The target is a plant basic secretory protein from Agaricomycetes.

Target sequence: MNVQNVLLVLRPMPGVAYTTGSRTHKEIHFSVNHIQKSAARAKAEILGVLTHEMVHCFQYNAKGTCPGGLIEGIADWVRLNSGLAPPLWKRGKGNKWDGGYDTTAFFLAWIEEQCGKGTIYQLNAAMNDRPYLESLFQDLTGSSVHELWRLYKLDAASETS

Starting nanobody, numbered sequentially along its chain: EVQLQASGGGLVQAGGSLRLSCAASRSLEDFKILGWYRQAPGKQRELVASINRIDVTNYPDSVKGRFAISRDNAENTVYLQMNSLKPEDTAVYYCNTKDNSLREFWGQGTQVTVSS

Every structure and outcome here is a computed prediction, and none rests on binding measurements.

Problem: The first round gives the binder N58S in CDR2 and K98R in CDR3. How does it fare?

Solution: The pair is predicted to boost binding. Position 58 trades a hydrogen bond to the backbone of target G142 for one to target Q138. K98 only grazes target D139, whereas the longer arginine hydrogen-bonds to its backbone. Either replacement could be responsible, and both enter the parent, the best design so far.

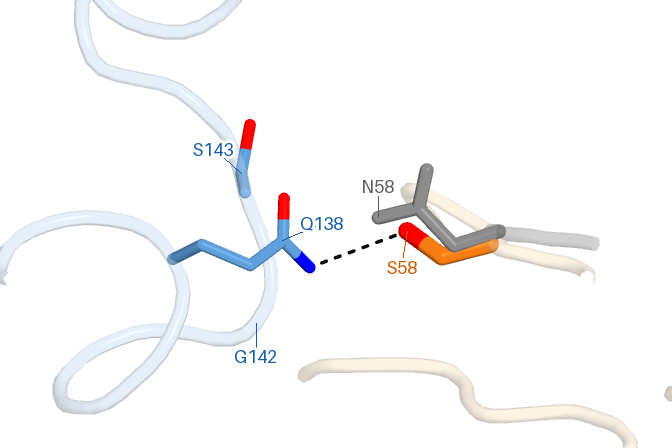
N58S near target Q138, G142 and S143, with the old side chain gray, the new one orange and target residues blue. Throughout, dashed lines are the polar contacts of just the one model drawn; the text goes by what most predictions agree on, which may be fewer bonds.

Problem: What follows from K32R in CDR1 with I54F in CDR2?

Solution: Predicted affinity decreases, so the parent stays. R32 keeps lysine's hydrogen bonds to target T119, Q122 and the L140 backbone, adding one to the C115 backbone. F54 spreads beyond target Q114 onto W110, C115, L148 and L151. However, binder V56 and S58 lose their contacts, suggesting that the added bulk shifts CDR2.

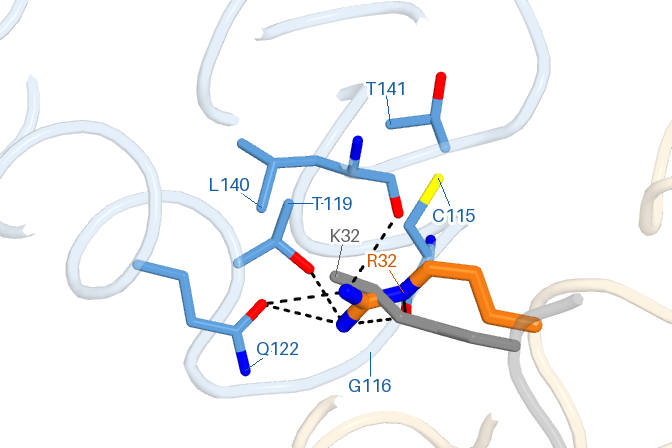
K32R near target C115, T119, Q122 and L140.

Problem: Does shortening a CDR3 side chain with L102V matter?

Solution: It brings a large predicted loss and is dropped. Valine packs against target Q122 just as leucine does, so the contacts leave the loss unexplained.

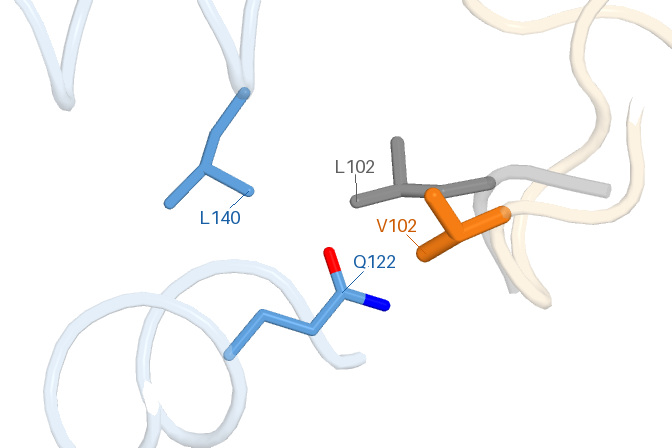
L102V beside target Q122 and L140.

Problem: How does CDR2 respond to N52S with I54P?

Solution: These replacements are predicted to weaken binding greatly, and no reliable complex emerges. In the parent, N52 hydrogen-bonds to the backbone of target T141, and I54 rests on target Q114. Serine may fall short, or proline may distort the loop.

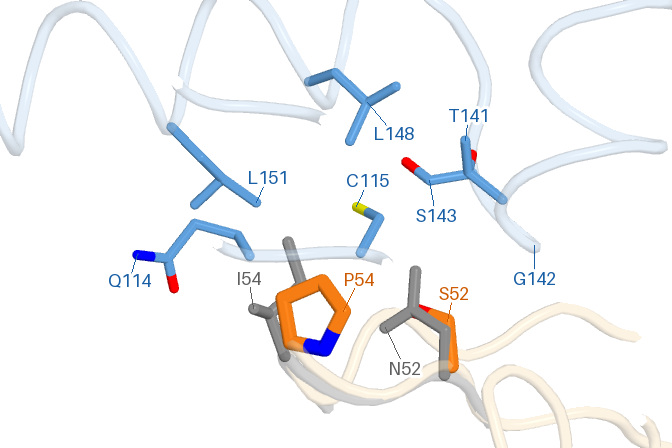
I54P and N52S on the parent's pose, near target Q114, T141 and G142.

Problem: What does a large aromatic ring, L102W, do in CDR3?

Solution: Predicted affinity decreases sharply, and the binder's placement becomes uncertain. Leucine lies against target Q122, where tryptophan's rigid double ring may be the wrong shape.

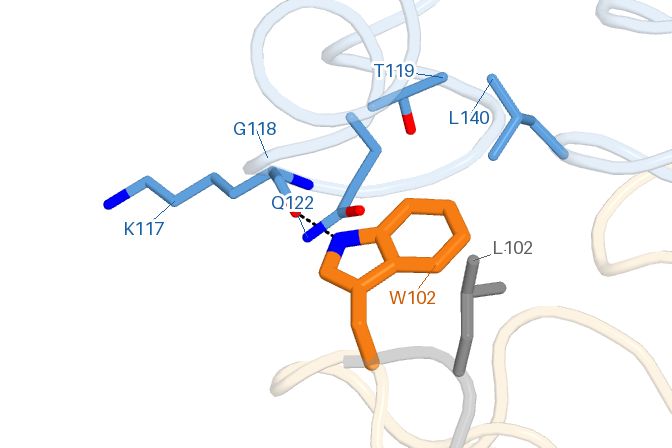
L102W near target T119, Q122 and L140.

Problem: What is the effect of R53P in CDR2?

Solution: It is predicted to diminish binding and is set aside. Both side chains pack against target C115, so contacts offer little explanation. Proline removes a positive charge and restricts the backbone, either of which could matter.

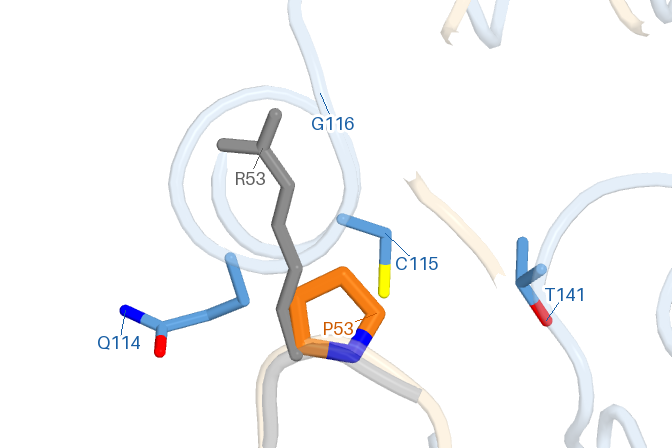
R53P near target Q114, C115 and G116.

Problem: How does S58W in CDR2 compare with the parent?

Solution: The result is a large predicted loss, with no dependable binding arrangement. The parent's small serine hydrogen-bonds to target Q138, and tryptophan plausibly crowds that polar spot.

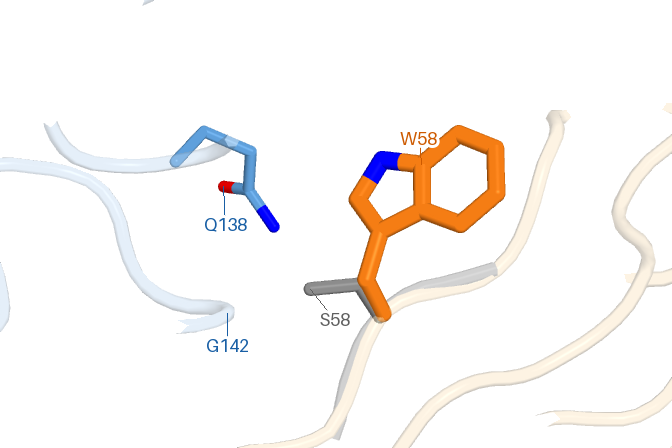
S58W on the parent's pose, beside target Q138 and G142.

Problem: What happens when S58P accompanies L102S?

Solution: Together they are predicted to diminish binding severely, and the complex cannot be modelled with confidence. Proline lacks the hydroxyl that bonds to target Q138, while serine offers less surface than leucine to target Q122. Their separate effects are unknown.

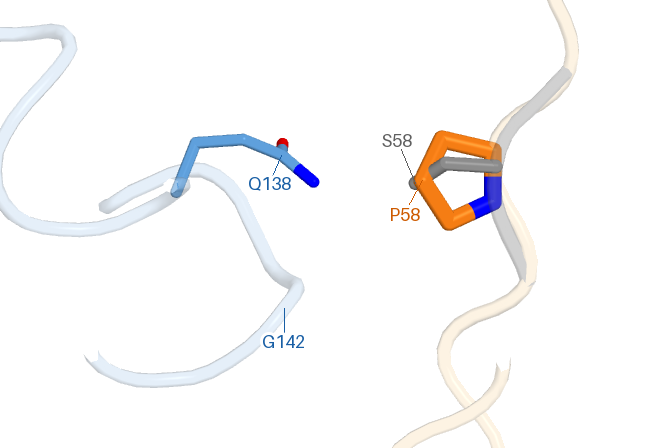
S58P on the parent's pose, beside target Q138 and G142.

Problem: This round puts two rings in CDR2, I54Y and S58H. What results?

Solution: Predicted affinity decreases steeply, again without a trustworthy pose. The parent meets target Q114 with isoleucine and target Q138 with serine, and either ring might be too bulky for its site.

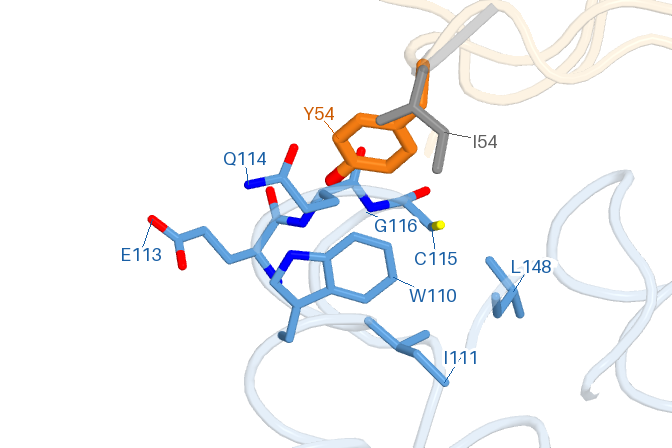
I54Y on the parent's pose, near target W110, Q114, C115 and L148.

Problem: S58N restores the starting asparagine, while L102G removes a side chain. What is the net effect?

Solution: The combination is a large predicted loss. N58 merely brushes target Q138 and G142, without serine's hydrogen bond, and G102 hardly reaches target Q122. Binder V56 also leaves target S143. Thinner contact at several sites probably adds up.

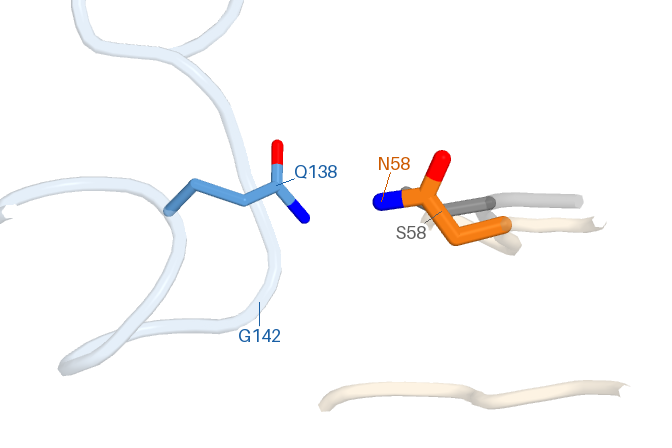
S58N beside target Q138 and G142.

Problem: What do two valines, I33V in CDR1 and N100V in CDR3, bring?

Solution: They are predicted to weaken binding substantially. Position 100 keeps its hydrogen bond to target Q122, which uses the binder's backbone. The shorter V33 largely gives up isoleucine's packing on target T141 and G142, and binder S58 loses its bond to target Q138. The lost packing is a plausible cause, though neither replacement is tested alone.

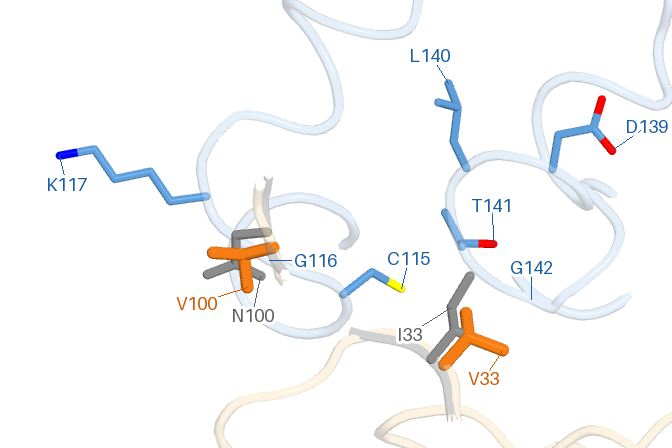
I33V and N100V near target G116, L140, T141 and G142.

Problem: How does N52Y in CDR2 perform?

Solution: A large predicted loss follows, with no clear placement on the target. Asparagine's compact amide bonds to the backbone of target T141, and tyrosine probably cannot reproduce that geometry.

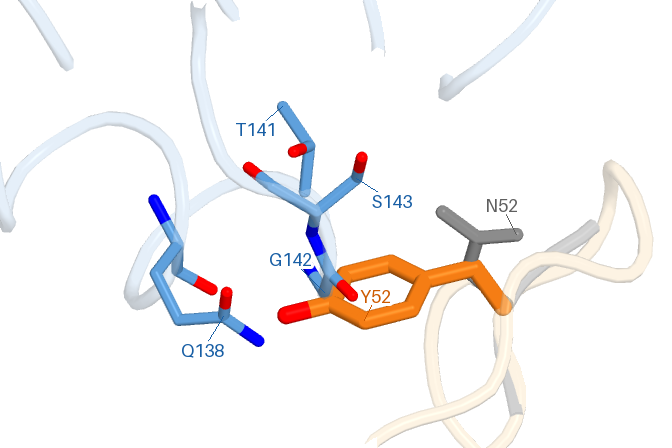
N52Y on the parent's pose, near target T141, G142 and S143.

Problem: And what about tyrosine further along CDR2, as V56Y?

Solution: Predicted affinity decreases greatly, leaving the parent unchanged. Tyrosine packs against target S143 and E147, as valine does, and binder N52 even gains a hydrogen bond to target S143. These contacts do not account for the result.

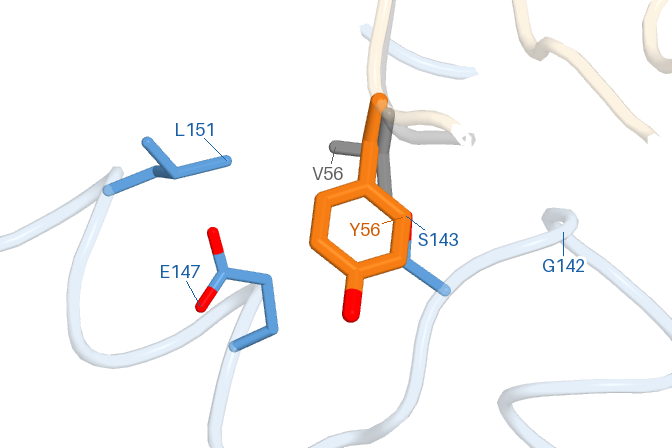
V56Y near target S143, E147 and L151.

Problem: What does K32R do on its own?

Solution: It is predicted to strengthen binding and joins the parent. Arginine retains the hydrogen bonds to target Q122 and the L140 backbone, packs against T119 instead of bonding to it, and adds a bond to the K117 backbone. Its broad guanidinium group seems suited to bridging backbone oxygens. Binder N100 and L102 gain packing on target G116 and L140, respectively, although binder S58 loses its bond to target Q138. This gain points to I54F as the liability in the second round.

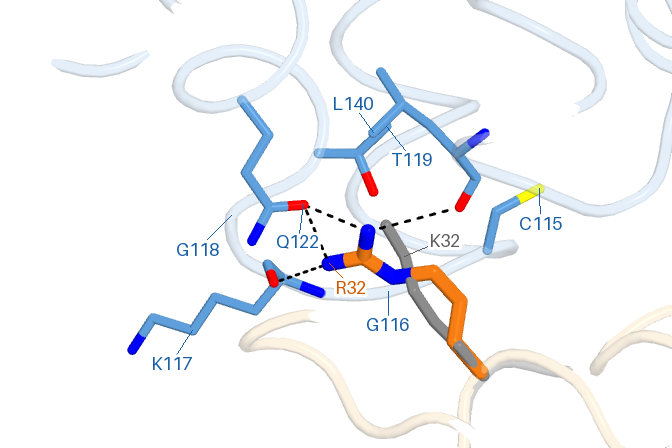
K32R near target K117, T119, Q122 and L140.

Problem: With R32 in place, how do N52S and L102I fare?

Solution: The pair is predicted to weaken binding drastically, yields no reliable pose and is dropped. Serine may miss asparagine's bond to the backbone of target T141. Isoleucine branches closer to the backbone than leucine and may fit target Q122 and L140 less well.

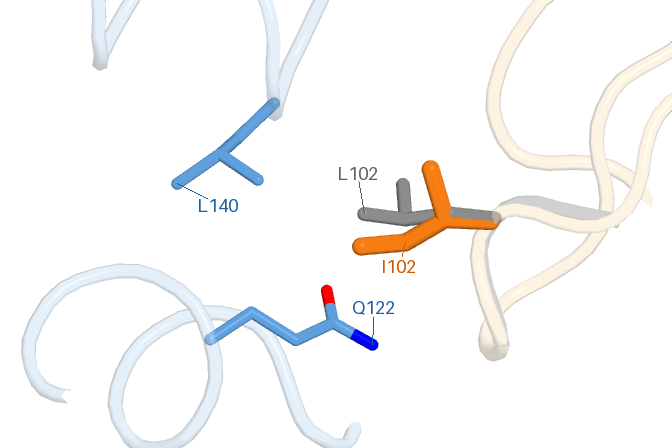
L102I on the parent's pose, beside target Q122 and L140.

The best design overall carries K32R, N58S and K98R. It is predicted to bind more strongly than the start, with a confidently modelled interface.

Final sequence: EVQLQASGGGLVQAGGSLRLSCAASRSLEDFRILGWYRQAPGKQRELVASINRIDVTSYPDSVKGRFAISRDNAENTVYLQMNSLKPEDTAVYYCNTRDNSLREFWGQGTQVTVSS

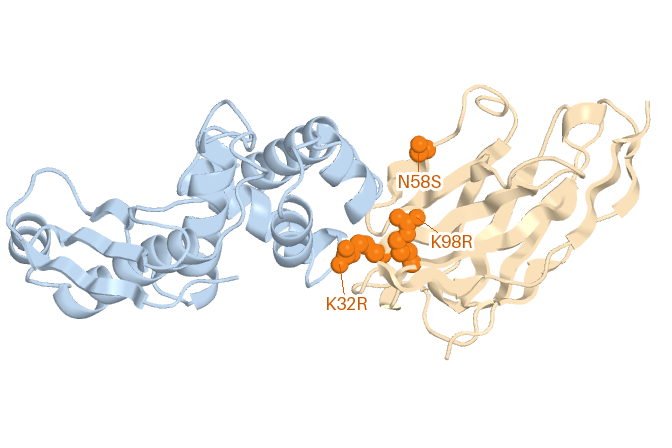
The whole final complex, with the target pale blue, the binder pale orange and side chains that differ from the start as orange spheres.

For this target, the predictions favor polar side chains that reach its backbone: binder R32 for target K117 and L140, binder N52 for target T141, and binder R98 for target D139. R98 is only tested together with S58, whose own hydrogen bond is absent from the final model.

For packing, they favor medium-sized aliphatic residues: binder I33 on target T141 and G142, binder I54 on target Q114, and binder L102 on target Q122 and L140. Binder R53 adds packing on target C115, and binder N100 rests on target G116 while its backbone bonds to target Q122.

The predictions argue against replacing N52 or L102, and against aromatic rings or prolines at the CDR2 positions tried, though several of these appear only in pairs. Extra contacts alone do not ensure a predicted gain.